The target is the bacterial small ribosomal subunit protein bS6: MREYELMCVVHPDLDENALSEMVKRISGWVTDNGGTVLKADVWGKRQLAYPIRKQKQGQYVLFQVNMAPSTGAILERNLRFQEPILRFLLSVK

The starting design is an 88-residue minibinder: SEEEEVEELRRLAKDVYRKADRYMRRRYRRGGEPDEEDRELRREALRALRKIFNALIEFLTNGGEPSKSVMKILDEFLEIEEEIDRLQ

Predicted structure:
């Protein structure tokens, strides 16, 4: 088990309910695979420094998680299939 | 001070830009399969990215101001990491 930080930049058009469901889904991938979500912090919608897939804004969500490296690989794989996620970065602390 | 912390983030960002540029220039110019030097340059760039990403997250979660310049650094890392992954 190690601590990881996951930053997700989510499509600006997801409303509060859709964003909340995305956060729950990501958290579930961690907890279903033996990890623990220490914090899921919605930073909110912000102007992007550069457009991503024609979006000038993105919604930033920071997850702090404790999990095995093998869970991290599963998480990254699942994140790549989530169309509303414009970018993500998973990094061990 | 917060100004000193932001200057440190900028210093770390310059290290990433330099190392990522070295890797990307070599990959773009040579093409083909990555060799051992490509793999070492990639590892160096990714280590620099991890370092500044951890520092940036710590700065913002400990009350640091998410100013336009700080958020620009974060967004540039996200883009650089994606390109390094694409070129792998």
């Amino acid at each position: 088990m190690r601590e990881y930080e996951l930053m997700c930049v989510v499509h600006p058009d997801l409303d509060e309910n859709a964003l909340s469901e995305m956060v729950k889904r990501i958290s579930g991938w961690v907890t279903d695979n033996g990890g623990t979500v220490l914090k899921a912090d919605v930073w909110g919608k912000r102007q992007l420094a550069y457009p991503i897939r024609k979006q000038k804004q993105g919604q930033y969500v920071l997850f702090q998680v404790n999990m095995a490296p093998s869970t991290g690989a599963i998480l990254e794989r699942n994140l790549r299939f989530q169309e509303p996620i414009l970018r993500f970065l998973l990094s061990v602390k | 001070s917060e100004e000193e912390e932001v200057e440190e983030l900028r210093r770390l960002a310059k290290d990433v830009y330099r190392k990522a540029d070295r890797y990307m220039r070599r990959r773009y110019r040579r093409g083909g399969e990555p060799d051992e030097e490509d793999r070492e340059l990639r590892r160096e760039a990714l280590r620099a990215l991890r370092k500044i990403f951890n520092a940036l997250i710590e700065f913002l979660t400990n009350g640091g101001e998410p100013s336009k310049s700080v958020m620009k650094i974060l967004d540039e890392f996200l883009e650089i990491e994606e390109e390094i992954d694409r070129l792998q």

The site is a face of the target's β-sheet, where nonpolar M7, V9, L62 and L89 lie among aromatic W43 and Y60 and charged E5 and R87. A target loop carrying A49 and Y50 borders it. The binder presents helices 2 and 3 and the loop between them. Nobody made or assayed these binders, so every structure and outcome here is a computed prediction. Each candidate is built on the template, the best design so far, and compared with it.

What does E76I, in helix 3, do to the starting design?

Prediction: It underperforms in silico, and the template stays. The binder's E76 hydrogen-bonds to target Y50 and rests against it. Isoleucine's side chain cannot make that bond, which may be the cost, although the candidate has no reliable modelled placement to confirm it.

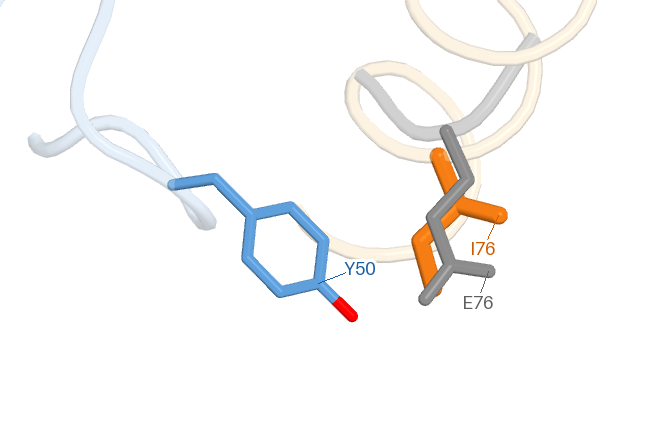
E76I beside target Y50, with the old side chain in gray, the new one in orange and the target in blue. Throughout, dashed lines are the polar contacts of just the one model drawn; the text counts only contacts that most of the models share.

What about reversing a charge on the same helix with E79R?

Prediction: The substitution is expected to help greatly, and this candidate becomes the template. Both side chains lie against target R87, while binder N54 loses a hydrogen bond to the backbone of target V92. These contacts do not explain the gain. One possibility is that removing a negative charge eases repulsion along the binder's very acidic helix 3.

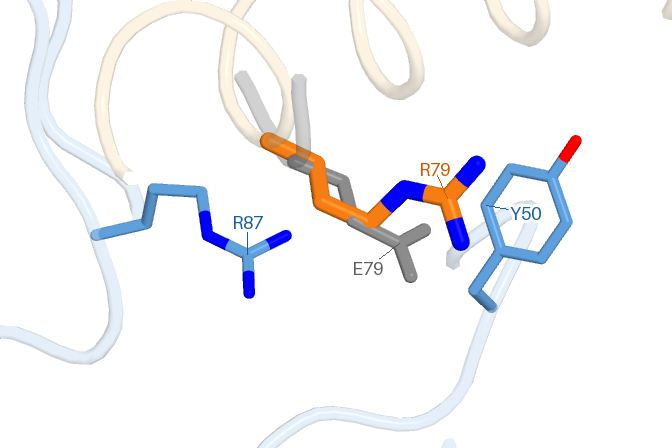
E79R with target Y50 and R87.

Does exchanging one nonpolar side chain for another, as L78M does in helix 3, make a difference?

Prediction: L78M is computed to be favorable and is carried forward. Leucine touches target M7, R87 and L89; methionine keeps these and also reaches V9 and F88. Its longer, unbranched chain probably fits this largely hydrophobic patch of the sheet more fully.

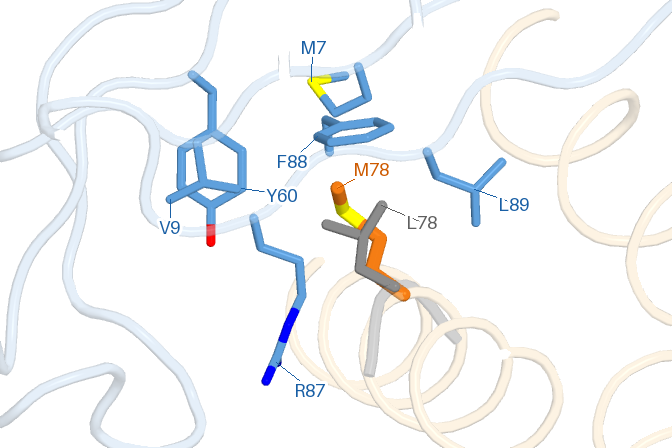
L78M among target M7, V9, Y60, R87, F88 and L89.

How does N54H/E76D fare, with a substitution in each of helices 2 and 3?

Prediction: The pair outperforms the template in silico, and both are kept. Binder N54 lies against target K93, whereas H54 hydrogen-bonds to target E5. Binder D76 preserves the hydrogen bond to target Y50 and adds a backbone one, though the glutamate's packing is gone. Binder L49 also meets target L89. The new polar contacts may contribute, but neither substitution can be credited alone.

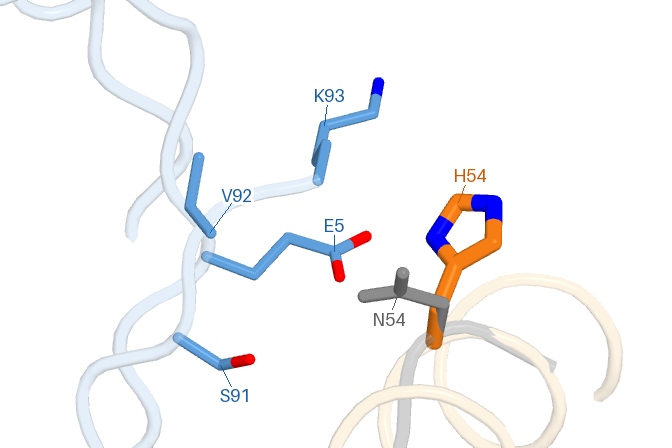
N54H with target E5, S91, V92 and K93.

What happens with I57P in helix 2?

Prediction: It is predicted to be severely damaging, so I57 stays. The isoleucine sits against target E5 and L62, and with proline no dependable binding arrangement emerges. Proline lacks the amide hydrogen that a helix uses for its backbone bonds, so it likely distorts helix 2 as well as removing that packing.

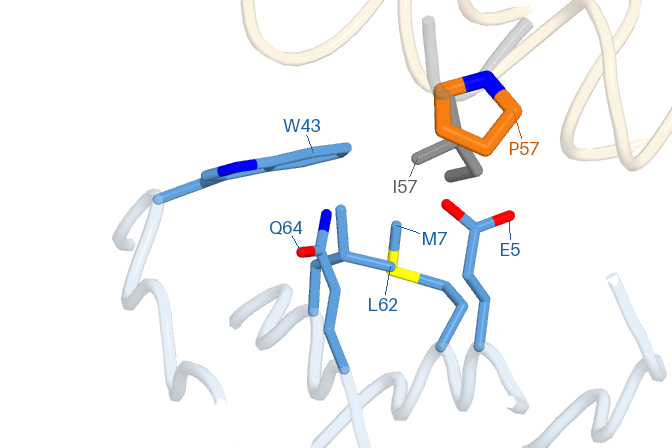
I57P near target E5, M7, W43, L62 and Q64.

How does the present template respond when R79E restores the original glutamate?

Prediction: The reversal is computed to be unfavorable, and R79 remains. Glutamate touches target Y50 and R87 as arginine does, and even hydrogen-bonds to Y50, while binder D75 stops packing against that tyrosine. An added hydrogen bond is therefore no guarantee of improvement. The result again suggests a cost for negative charge here.

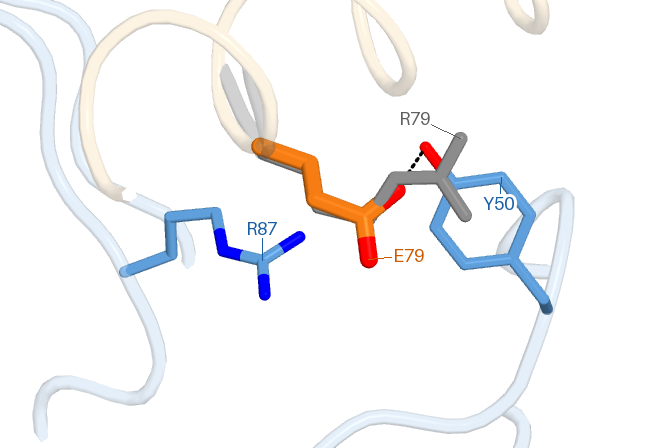
R79E with target Y50 and R87.

What follows when F77M replaces a ring in helix 3 with a flexible chain?

Prediction: F77M is predicted to be advantageous and joins the template. Either residue only grazes target L89. Elsewhere, binder H54 settles against target E5, and binder D75 loses its packing with target Y50. The direct contacts offer no explanation, so the benefit may come from how the helices sit together.

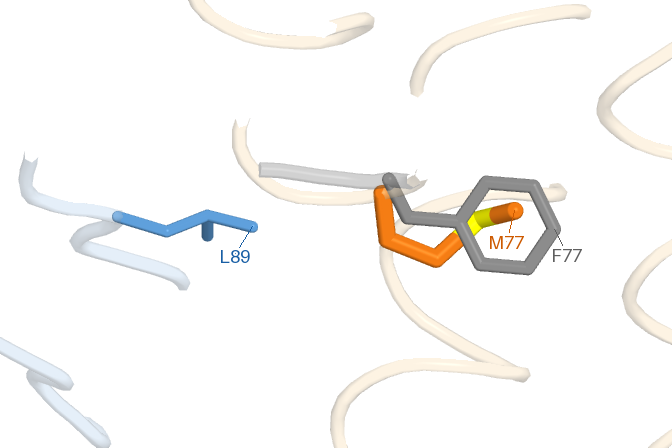
F77M beside target L89.

Near the start of helix 3, what is the effect of M71R?

Prediction: It is expected to hurt badly, and M71 is retained. The methionine lies against target Y60, whereas the arginine candidate cannot be placed on the target with confidence. Methionine suits an aromatic neighbor, and a charged group may be too costly to shield from water in the same space.

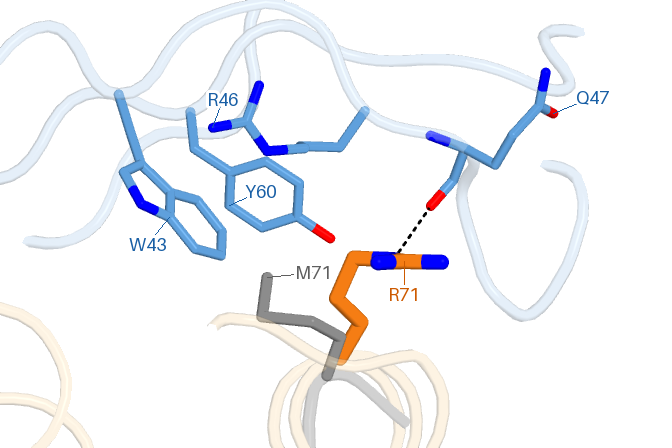
M71R with target W43, R46, Q47 and Y60.

What if R79A puts a small, neutral side chain in helix 3?

Prediction: It is predicted to be tolerated, ranking about level, and the template keeps R79. Alanine still touches target Y50 but no longer reaches R87. Neither the positive charge nor the R87 contact seems necessary, which suggests that E79R owes its gain mainly to the removal of glutamate.

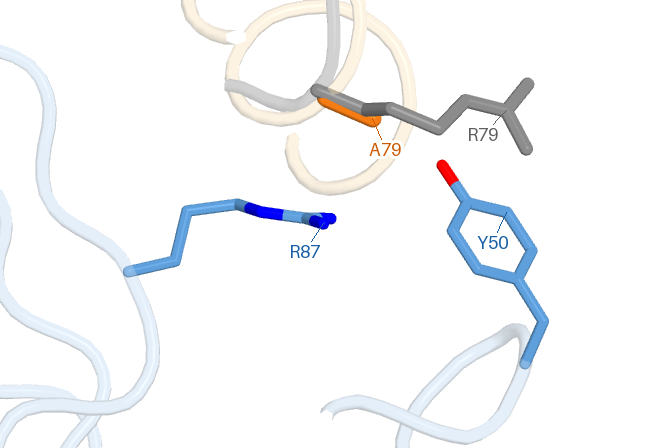
R79A with target Y50 and R87.

How does a larger ring in helix 2, H54Y, compare?

Prediction: It performs about the same in silico and is not adopted. Histidine's hydrogen bond and packing with target E5 give way to tyrosine resting against target K93, and binder L49 loses touch with target L89. The position appears able to use either partner, so the bond to E5 looks replaceable.

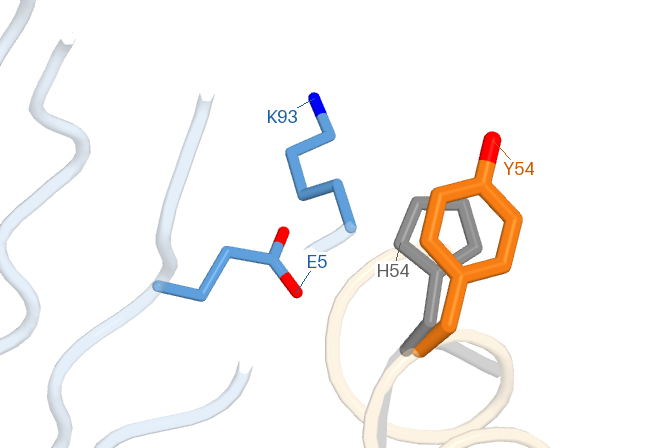
H54Y with target E5 and K93.

What comes of removing a side chain late in helix 3 with E81G?

Prediction: The change is computed to be neutral, leaving the template as it is. Binder E81 leans on target L89 but also sits near the like charge of the target's E76. Glycine hardly reaches L89, while binder R79 gains a hydrogen bond to target Y50 and binder E82 packs against target R87. These gains and the relief of repulsion may offset the lost packing.

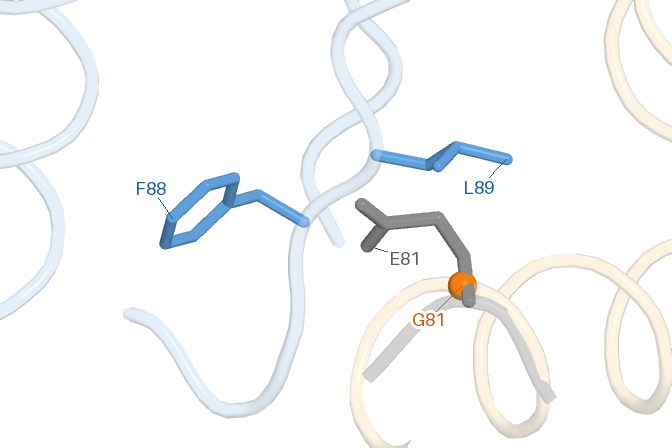
E81G near target F88 and L89.

And what of shortening another helix 3 side chain with M78A?

Prediction: This candidate underperforms by a wide margin in silico, so M78 stays. Alanine retains target R87 and L89 but gives up M7, V9 and F88, and binder R50 loses its hydrogen bond to the backbone of target V92. New contacts from binder L74 to target M7 and binder D75 to target Y50 do not compensate. Methionine ranks above both leucine and alanine, consistent with a patch that rewards reach and filling.

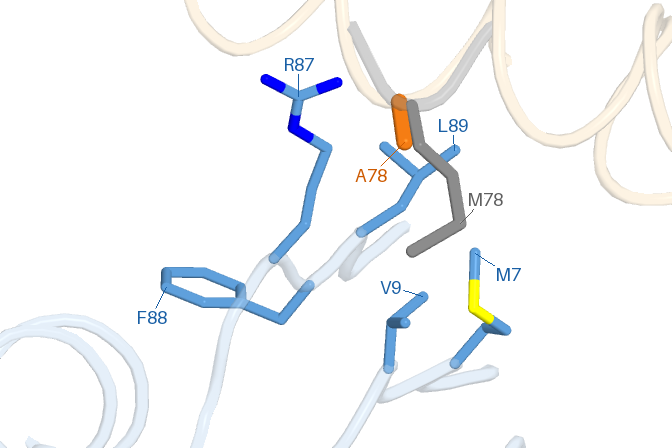
M78A among target M7, V9, R87, F88 and L89.

Where does R79D fall among the substitutions at this helix 3 position?

Prediction: It is expected to hurt and is set aside. Aspartate only brushes target Y50 and R87, and binder H54 no longer packs against target E5. Since alanine is tolerated, shortness alone is an unlikely cause. Both acids rank below arginine, which points to their charge despite the positive target R87 nearby.

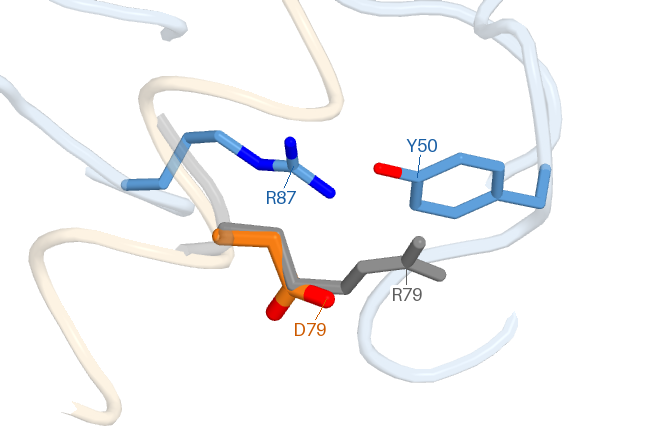
R79D with target Y50 and R87.

One turn farther along helix 3, what does E82Y do?

Prediction: It is predicted to be tolerated, without a gain, and E82 remains. A salt bridge to target R87 becomes tyrosine packing against the same residue. Binder D75 gains packing with target Y50, while binder D76 loses a hydrogen bond to Y50 and binder R79 parts from R87. The exchanges seem to balance, so the salt bridge looks optional.

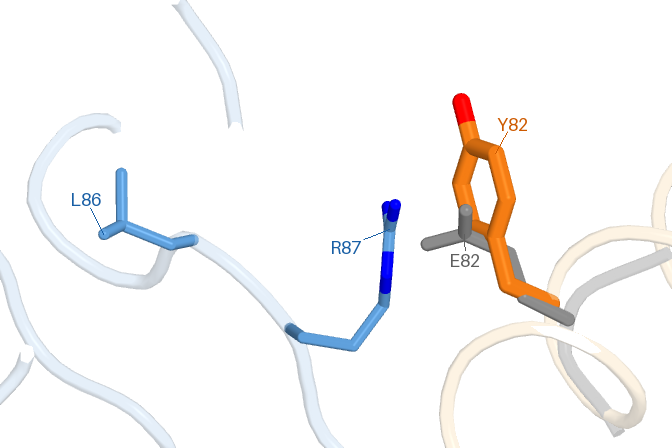
E82Y with target L86 and R87.

Does neutralizing a charge in helix 2 with R47Q change anything?

Prediction: The candidate roughly matches the template in silico and is not carried forward. Neither arginine nor glutamine holds a persistent contact with the target, and both suit a helix, which probably accounts for the indifference.

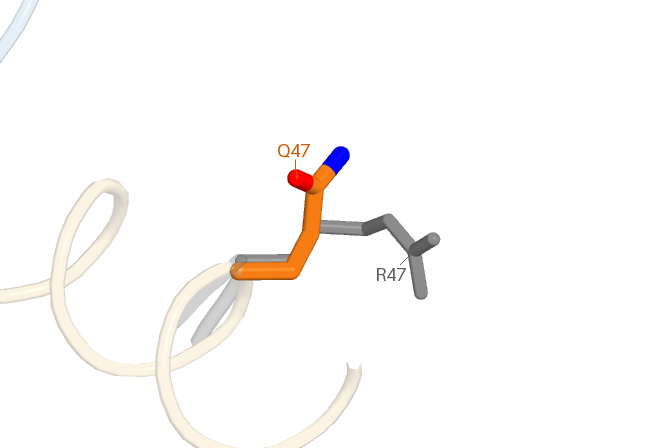
R47Q, with no target residue near enough to be drawn.

What happens when D75A takes an acid out of helix 3?

Prediction: It is computed to be strongly unfavorable, and D75 is kept. This aspartate rests against target A49 and hydrogen-bonds to its backbone and to target Y60, with a further backbone hydrogen bond to target Y50. The alanine candidate has no trustworthy modelled position. A methyl group cannot accept hydrogen bonds, so the binder likely loses an anchor to the target loop.

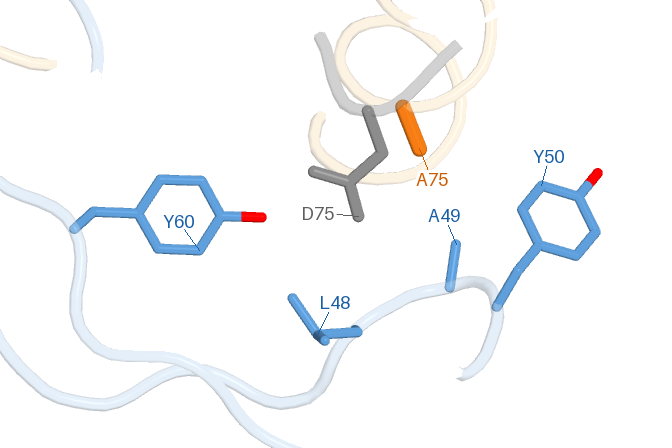
D75A with target L48, A49, Y50 and Y60.

How does the charge reversal R50D play out in helix 2?

Prediction: It is predicted to be highly damaging, and the template is unchanged. Binder R50 lies against target V92 and hydrogen-bonds to the backbone of V92 and K93, whereas aspartate makes no lasting contact. Binder H54 also loses its packing with target E5, and moving binder E58 away from that like charge is no rescue. Aspartate is short and cannot donate hydrogen bonds as arginine does, which plausibly explains the loss.

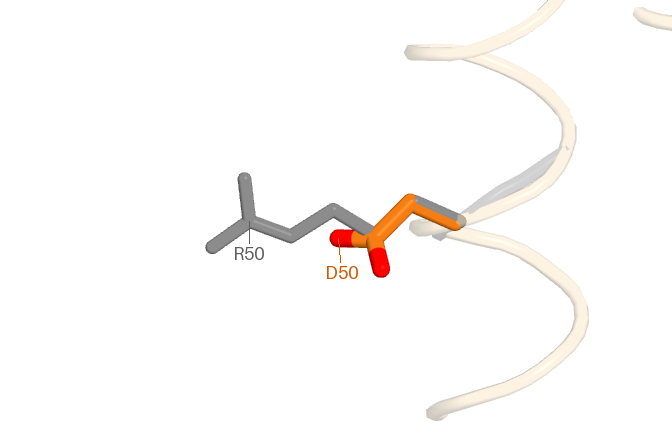
R50D, with the old binder laid onto the new pose and no target residue near enough to be drawn.

What does a nonpolar residue do at the same position, in R50L?

Prediction: It underperforms heavily in silico, so R50 stays. No convincing complex is obtained. Leucine could in principle touch target V92, but its side chain cannot bond to the backbone of V92 and K93. Together with R50D, this suggests that the position depends on arginine's reach and hydrogen-bond donors.

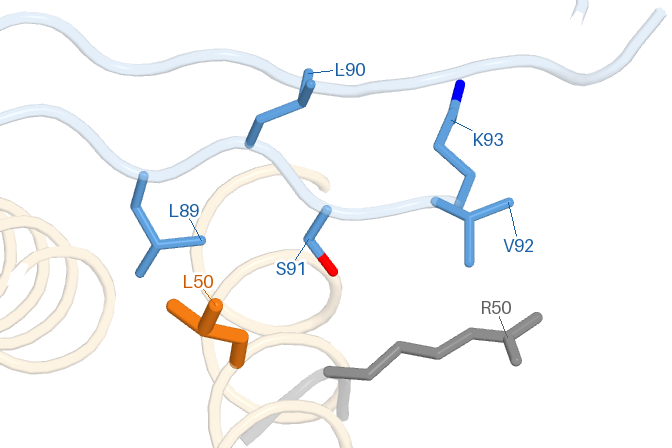
R50L laid onto the earlier design's pose, with target L89, L90, S91, V92 and K93.

The best design overall carries N54H/E76D/F77M/L78M/E79R. It far outperforms the start in silico, and its interface is predicted with confidence.

Its sequence is: SEEEEVEELRRLAKDVYRKADRYMRRRYRRGGEPDEEDRELRREALRALRKIFHALIEFLTNGGEPSKSVMKILDDMMRIEEEIDRLQ

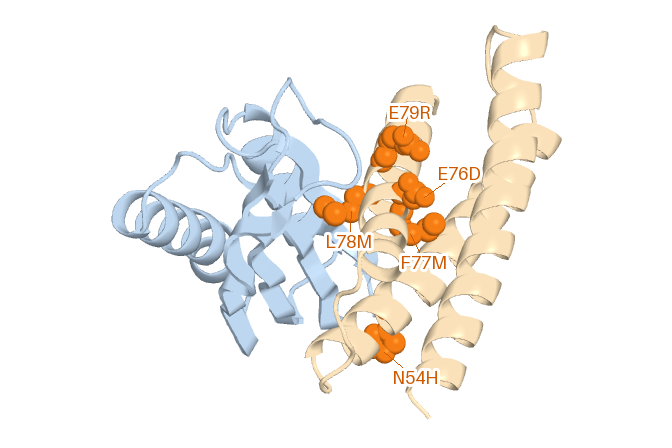
The whole final complex, with the target in pale blue, the binder in pale orange and the side chains that differ from the start as orange spheres.

What, then, does bS6 want from a binder? The predictions favor nonpolar packing across the sheet, flanked by hydrogen bonds to the target's backbone. Binder position 78 does best with a long, flexible methionine reaching target M7, V9 and F88. Binder M71 supplies a nonpolar partner for target Y60, and I57 a helix-compatible one for target L62, although each is compared with only one drastic alternative. The apparent polar anchors are binder R50, a long donor for the backbone of target V92 and K93, and binder D75, an acceptor for the backbone of target A49 and for Y60.

Around these, the predictions favor a hydrogen-bonding residue at binder position 76, facing target Y50, methionine over phenylalanine at 77, and arginine or alanine at 79. Histidine and tyrosine serve about equally at 54, and positions 47, 81 and 82 each accept the substitution tried. The changes they disfavor are an acid at binder position 79, isoleucine at 76, proline at 57, arginine at 71, a small side chain at 78, and the loss of either polar anchor.